Researcher: The target is an HTH HARE-type domain-containing protein from the Bacteroidota/Chlorobiota group.

Target sequence: MKDTKIQTLHPDADKINKLISLEKYEVIRSAILDILQKGPLSHTDLMEAIHQHIHGHFSGNAQWYGETVKLDLEARNVIQRSKAKPPLYSLVSIG

Starting nanobody, numbered sequentially along the chain: DVQLVESGGGLVQPGGSLRLSCAASESIFGLYNMAWYRQGPGEQRELVAVIDVLGKTKYADSVKGRFTISRDNAKNMVYLLMSNLRPEDTAVYYCNRKNFPPWGQGTQVTVSS

Predicted starting complex, target first:
Amino acid sequence: MKDTKIQTLHPDADKINKLISLEKYEVIRSAILDILQKGPLSHTDLMEAIHQHIHGHFSGNAQWYGETVKLDLEARNVIQRSKAKPPLYSLVSIG
Amino acid sequence: DVQLVESGGGLVQPGGSLRLSCAASESIFGLYNMAWYRQGPGEQRELVAVIDVLGKTKYADSVKGRFTISRDNAKNMVYLLMSNLRPEDTAVYYCNRKNFPPWGQGTQVTVSS
Repeated sequence: MKDTKIQTLHPDADKINKLISLEKYEVIRSAILDILQKGPLSHTDLMEAIHQHIHGHFSGNAQWYGETVKLDLEARNVIQRSKAKPPLYSLVSIG
Repeated sequence: DVQLVESGGGLVQPGGSLRLSCAASESIFGLYNMAWYRQGPGEQRELVAVIDVLGKTKYADSVKGRFTISRDNAKNMVYLLMSNLRPEDTAVYYCNRKNFPPWGQGTQVTVSS
């Protein structure tokens, strides 16, 4: 079976994010999208929600991959970060 | 860098239909929200339709009910099906990742008798 990788993005143009398994990227991305459909979350609450969402169905560190994919989705303007304290993450509105 | 190529434009009579296509240079599994824009002669570029990564769509009022945006993530393609075309739909049509430069060259749609 091919081990396809994806170079994830970082919202800061000067920074390079991680090269990770495409399969793991897709699992975590799907989880984040499902979770954030229910409303905005802080970073900490989002990482916990990802952990609970994929419990027992993911080989790897859920928080590490969660942070990596969150940054990628932010860089692709799929999710956005509020200016609140703490910042909240939400799906970018299309209209 | 992602490159976008628009095609499918042409000359069509009022009431006609066209299907525009947008190909992306990267095979990226629908990682971005995608949109069609248009720019008529002497006008500002305006948003026409959007499709997000979840498949949700939104349309400008001027095209609602006549245009349909869709995507095929397996083929890395985005489409705009335009029906019941009017002379005021004459424009260069562009696809883009929503809120991201750069722009492609676009595809010309001309609706004239």

Modeller: All structures and outcomes here are computed rather than measured, with each effect resting on how a predicted interface is rated.

Researcher: The first variant is L31->K/K56->N. In CDR1, L31 packs against the target's Y25 and R76, while K56 in CDR2 only grazes target I94. What happens?

Modeller: It is predicted to bind far worse than the start, which remains the working design. K31 lies against target I6 and R76, losing Y25, and N56 still grazes I94. A positive charge beside an arginine may be costly, though the two mutations aren't separated.

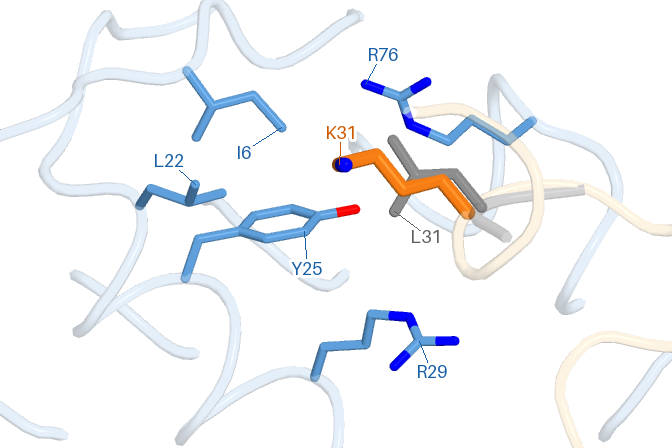
L31->K near target Y25 and R76, with the old side chain gray, the new one orange and target residues blue. Here and below, any dashes link polar atoms that lie close in one sampled model; the description keeps to bonds found in a majority of the models.

Researcher: And Y32->M/K56->E? The binder's Y32, in CDR1, both packs against target R76 and hydrogen-bonds to it, while K56 is peripheral.

Modeller: That ranks far lower, and the binder's placement is too uncertain to read contacts. Methionine has neither the ring nor the hydroxyl of tyrosine, which could weaken the hold on R76.

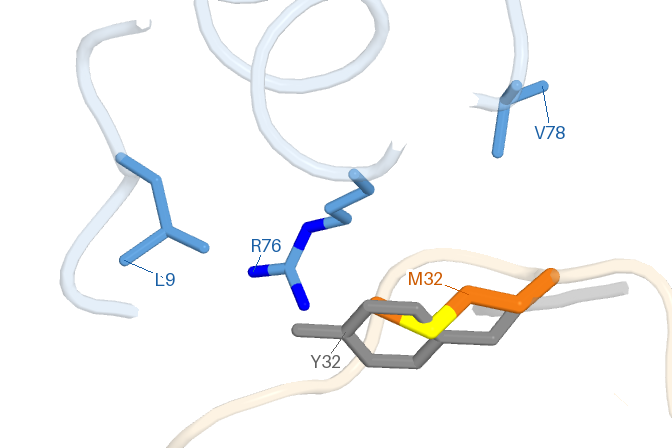
Y32->M with target L9, R76 and V78.

Researcher: What about L31->K/Y32->H, changing both CDR1 residues that rest on target R76?

Modeller: The pair is computed to be strongly unfavorable, with no reliable docking. Histidine keeps a ring but is shorter than tyrosine, and lysine again puts a positive charge near the arginine. Either could be responsible.

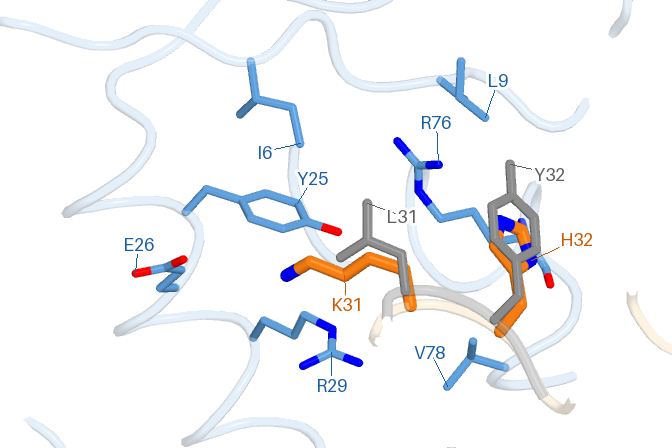
L31->K/Y32->H overlaid on the working design's pose, near target Y25, R29 and R76.

Researcher: In CDR2, V53 sits against the target's L33 and V78, and L54 against its L33 and Q37. How does V53->M/L54->Q fare?

Modeller: It is predicted to diminish binding sharply, and no clear arrangement emerges. That target patch is largely hydrophobic, so a longer side chain at 53 and a polar amide at 54 plausibly fit it less well.

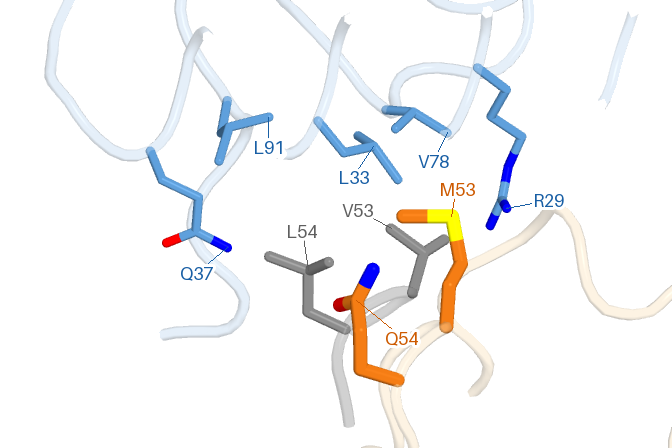
V53->M/L54->Q with target L33, Q37 and V78.

Researcher: Next is L31->G/D52->Q. L31 covers target Y25 and R76, and D52 in CDR2 lies against target I94.

Modeller: This ranks much lower, without a dependable model of the complex. Glycine removes the leucine's packing surface and may loosen the loop, while glutamine lengthens residue 52 and removes its charge.

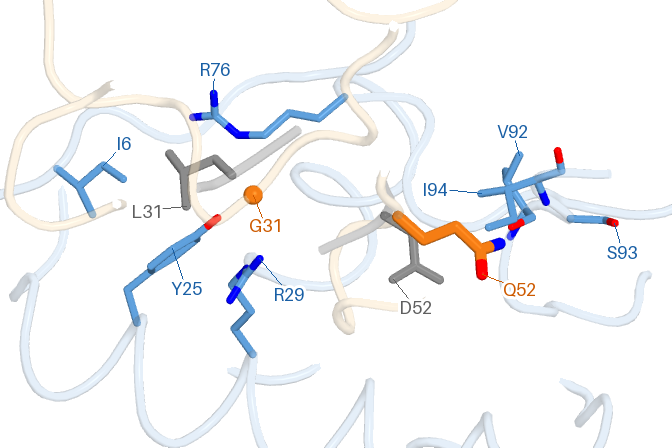
L31->G/D52->Q superposed on the working design's pose, with target Y25, R76 and I94.

Researcher: How about T57->P/F100->Y? T57 in CDR2 just brushes target I94, and F100 in CDR3 packs against target R76 and N77.

Modeller: Predicted binding is far worse. Y100 hydrogen-bonds to the backbone of target A75 in place of the earlier packing, and P57 still brushes I94. The new bond may be a poor trade, or proline may distort the backbone beside CDR2's contacts.

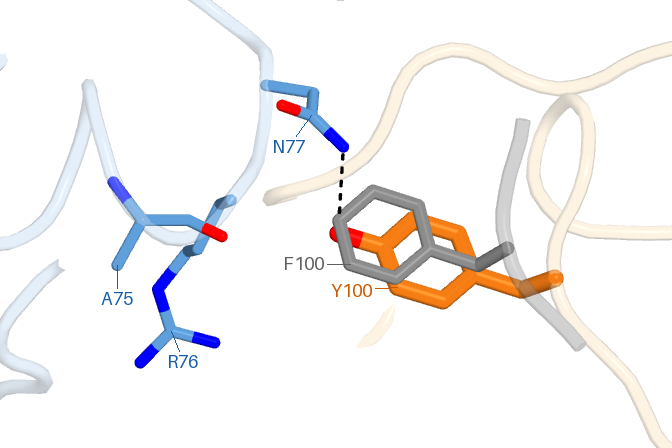
F100->Y with target A75, R76 and N77.

Researcher: Then L31->V/D52->K, again at the residues touching target Y25 and R76, and target I94?

Modeller: It is computed to be very unfavorable, and the binder finds no settled position. Valine stays hydrophobic but has less reach than leucine. Lysine reverses the charge at 52 and adds length, so the loss could come from either site.

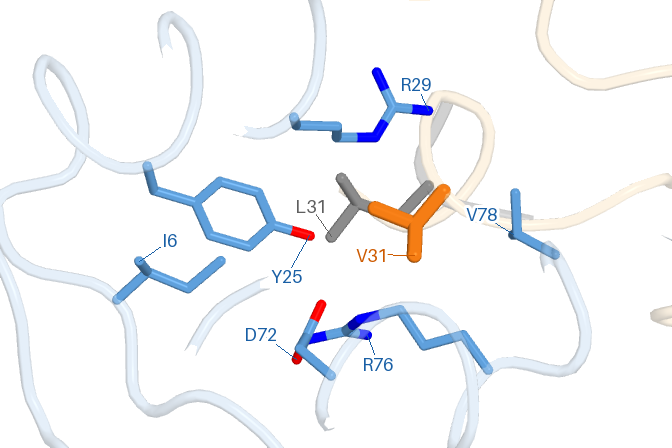
L31->V, from the variant overlaid on the working design's pose, near target Y25, R29 and R76.

Researcher: Consider L31->D/K58->A. Alongside L31's contacts with Y25 and R76, this changes the binder's K58, which lies along target I94 and G95.

Modeller: The variant ranks far lower, and its contacts can't be trusted. Aspartate might seem a natural partner for arginine, but it gives up hydrophobic surface, and alanine is probably too short to cover the end of the target chain.

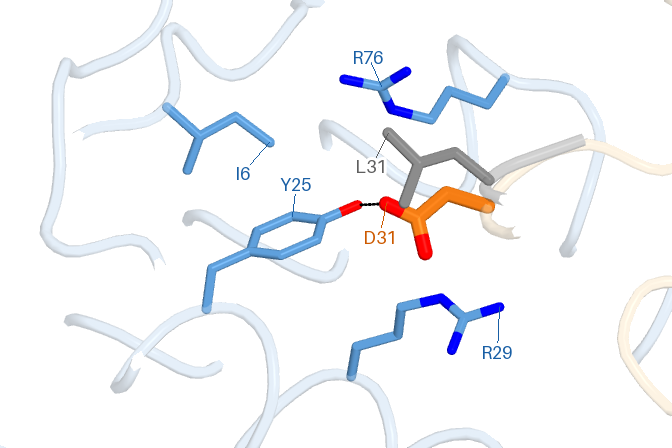
L31->D with target Y25, R29 and R76.

Researcher: What does Y32->T/L54->G do? Y32 bonds to target R76, and L54 packs on target L33 and Q37.

Modeller: It is predicted to greatly diminish binding, leaving the docking unresolved. Both side chains shrink, probably removing packing in two places. Threonine has a hydroxyl, but holds it much closer to the backbone than tyrosine does.

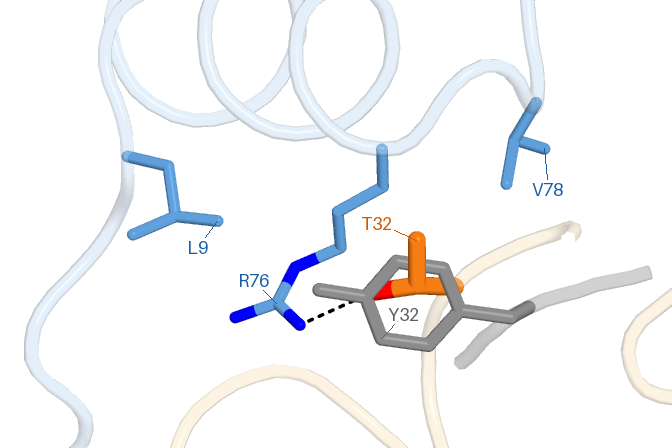
Y32->T with target L9, R76 and V78.

Researcher: And V53->F/K98->Q? V53 meets target L33 and V78, while K98 in CDR3 only skims target N77, S93 and I94.

Modeller: This one is predicted to bind much worse, with no convincing pose. Phenylalanine may be too bulky for the space valine fills, though losing the lysine's charge could also matter.

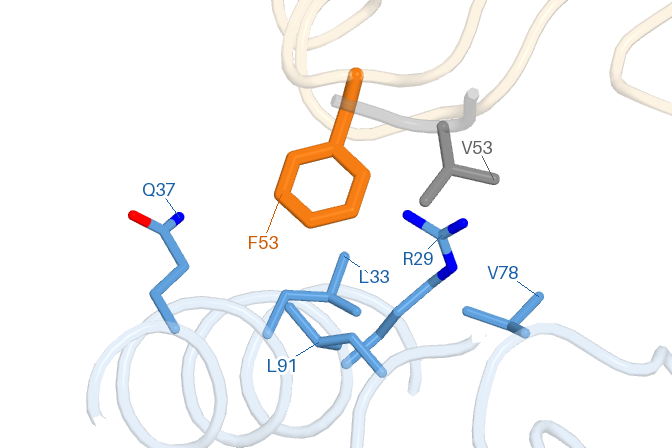
V53->F with target L33, V78 and L91.

Researcher: Now T57->I/F100->L. T57 hardly touches target I94, and F100 rests on target R76 and N77.

Modeller: It ranks higher and becomes the working design. L100 keeps both contacts, I57 still only grazes I94, and the backbone of binder K98 gains a hydrogen bond to target N77. The smaller leucine may let CDR3 settle closer, or isoleucine may steady CDR2. Neither can take sole credit.

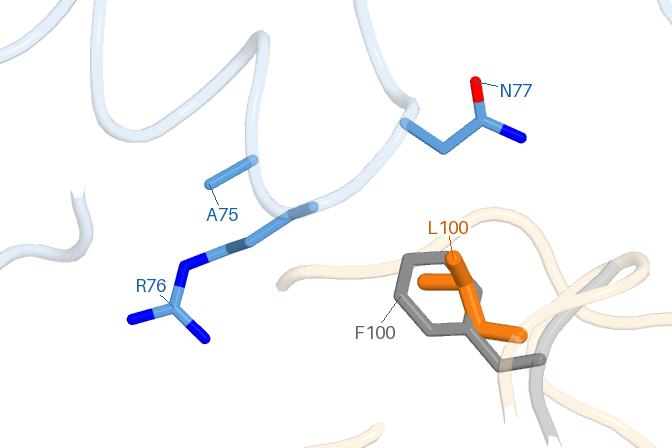
F100->L with target A75, R76 and N77.

Researcher: From there, what about Y32->E/K58->L? Y32 packs against and bonds to target R76, and K58 contacts target I94 and G95.

Modeller: The combination is computed to be highly unfavorable. E32 packs on R76 and forms a salt bridge with it, L58 keeps the lysine's contacts, and binder K56 now packs on I94. But the binder loses L31's contact with Y25, K98's bond to N77 and L100's packing on R76. The salt bridge apparently can't make up for the disturbance around it.

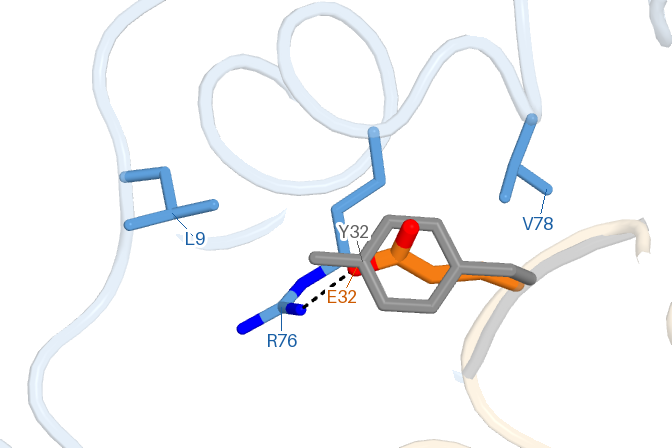
Y32->E with target L9, R76 and V78.

Researcher: Next, V50->L/L54->T in CDR2. V50 touches target I94, and L54 touches target L33 and Q37.

Modeller: Binding is predicted to diminish greatly. L50 still meets I94 and binder K98 picks up target V92, but T54 loses L33 and scarcely reaches Q37. As with glutamine and glycine at 54, losing the leucine's hydrophobic surface is a likely cost.

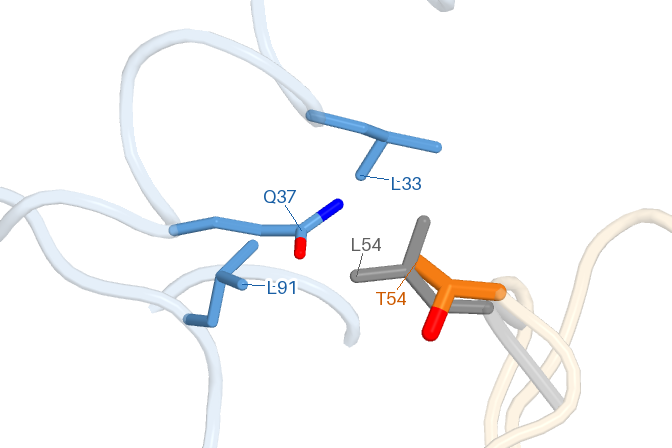
L54->T with target L33, Q37 and L91.

Researcher: How does Y32->F/I57->T compare? Y32 has its packing and hydrogen bond with target R76, and I57 lightly touches target I94.

Modeller: It ranks far below the working design. F32 still packs on R76 but lacks the hydrogen bond, and T57 remains marginal. K98's bond to N77 and L100's contact with R76 also disappear. This suggests the tyrosine hydroxyl helps position the interface, although the reversal at 57 may contribute.

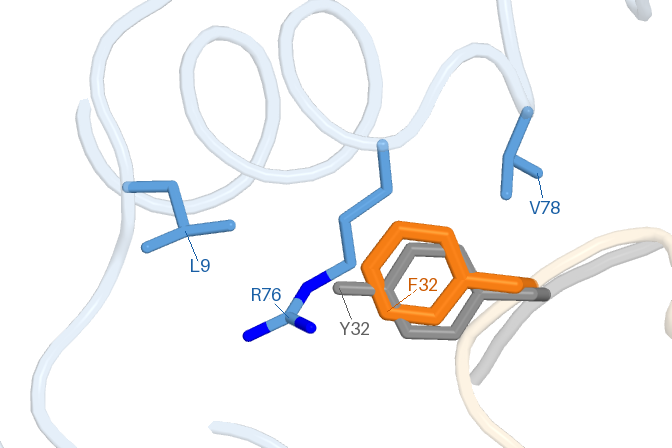
Y32->F with target L9, R76 and V78.

Researcher: What of I28->T/F29->L? Neither of these CDR1 residues makes lasting contact with the target.

Modeller: The pair is predicted to boost binding and is carried into the working design. Neither new residue makes steady contact either, and binder L31 loses its packing on target Y25. The contacts don't explain the gain, though a change in the loop's shape is possible.

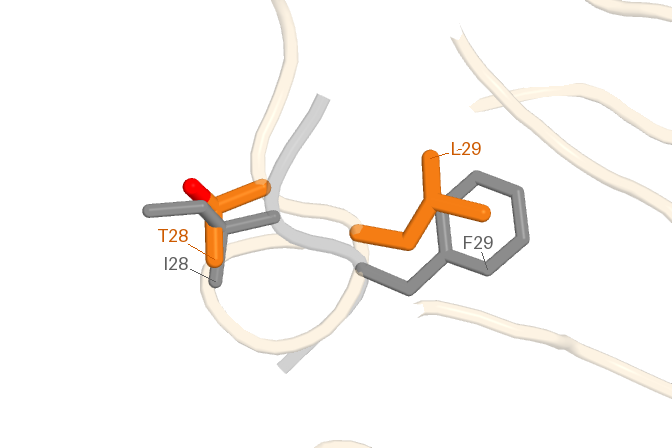
I28->T/F29->L, with no target residue close enough to be drawn.

Researcher: Then D52->W/K98->Y? D52 lies against target I94, and K98's backbone bonds to target N77.

Modeller: That is predicted to bind far worse, and the binder's position becomes uncertain. Two large aromatics may crowd the end of the target chain. Like glutamine and lysine at 52, tryptophan both adds size and removes the negative charge.

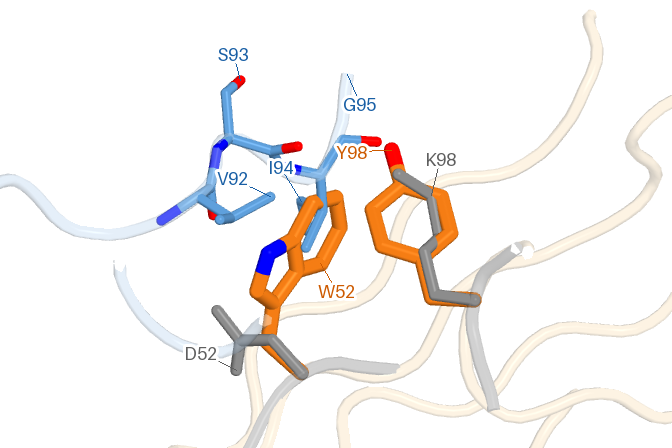
D52->W/K98->Y overlaid on the working design's pose, with target V92, S93, I94 and G95.

Researcher: And V53->F/K98->Q on this background? V53 still packs on target L33 and V78, and K98 now has its backbone bond to N77.

Modeller: Once more it ranks far lower, with no trustworthy pose. Glutamine could in principle make the same backbone bond, so crowding at 53 or the loss of lysine's side chain seems the likelier cause.

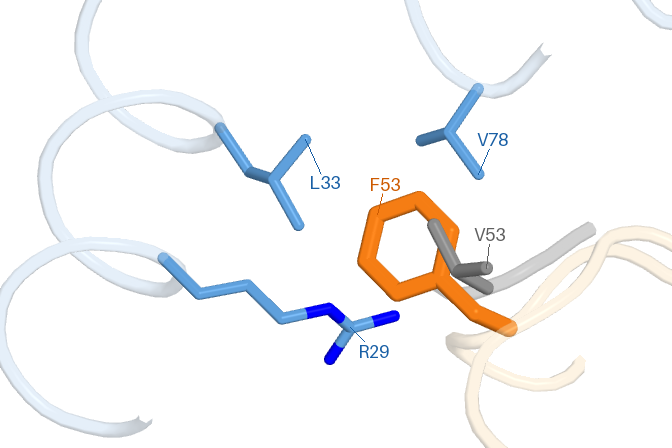
V53->F with target R29, L33 and V78.

Researcher: Which design is best overall?

Modeller: The one carrying I28->T/F29->L/T57->I/F100->L. It ranks far higher than the start, and its interface is predicted with confidence.

Its sequence is: DVQLVESGGGLVQPGGSLRLSCAASESTLGLYNMAWYRQGPGEQRELVAVIDVLGKIKYADSVKGRFTISRDNAKNMVYLLMSNLRPEDTAVYYCNRKNLPPWGQGTQVTVSS

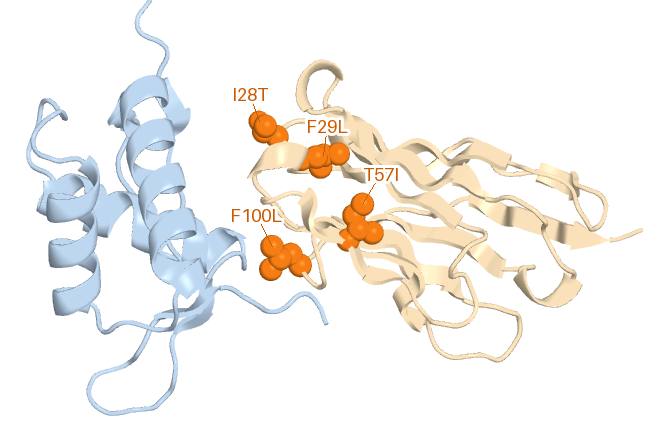
The final complex, with the target pale blue, the binder pale orange and side chains that differ from the start as orange spheres.

Researcher: So what does this target want from a binder?

Modeller: The predictions favor covering three areas, with the caveat that mutations come in pairs, so individual preferences are inferred. At target R76, they favor tyrosine at binder position 32, for packing and a hydrogen bond, together with leucines at 31 and 100. L31 also reaches target R29 in the final design, while L100 and the backbone of K98 engage target N77.

At target L33, Q37 and V78, they favor a compact valine at 53 and a hydrophobic leucine at 54. Around target I94 and G95, they favor keeping the binder's V50, D52 and K58. Positions with little or no contact can matter too, with T28, L29 and I57 all arriving in favorable pairs.

The predictions argue against charged or smaller residues at 31, any of the tested replacements for Y32, extra bulk at 52 or 53, and polar residues or glycine at 54. They also argue against trading existing packing for a single new hydrogen bond or salt bridge.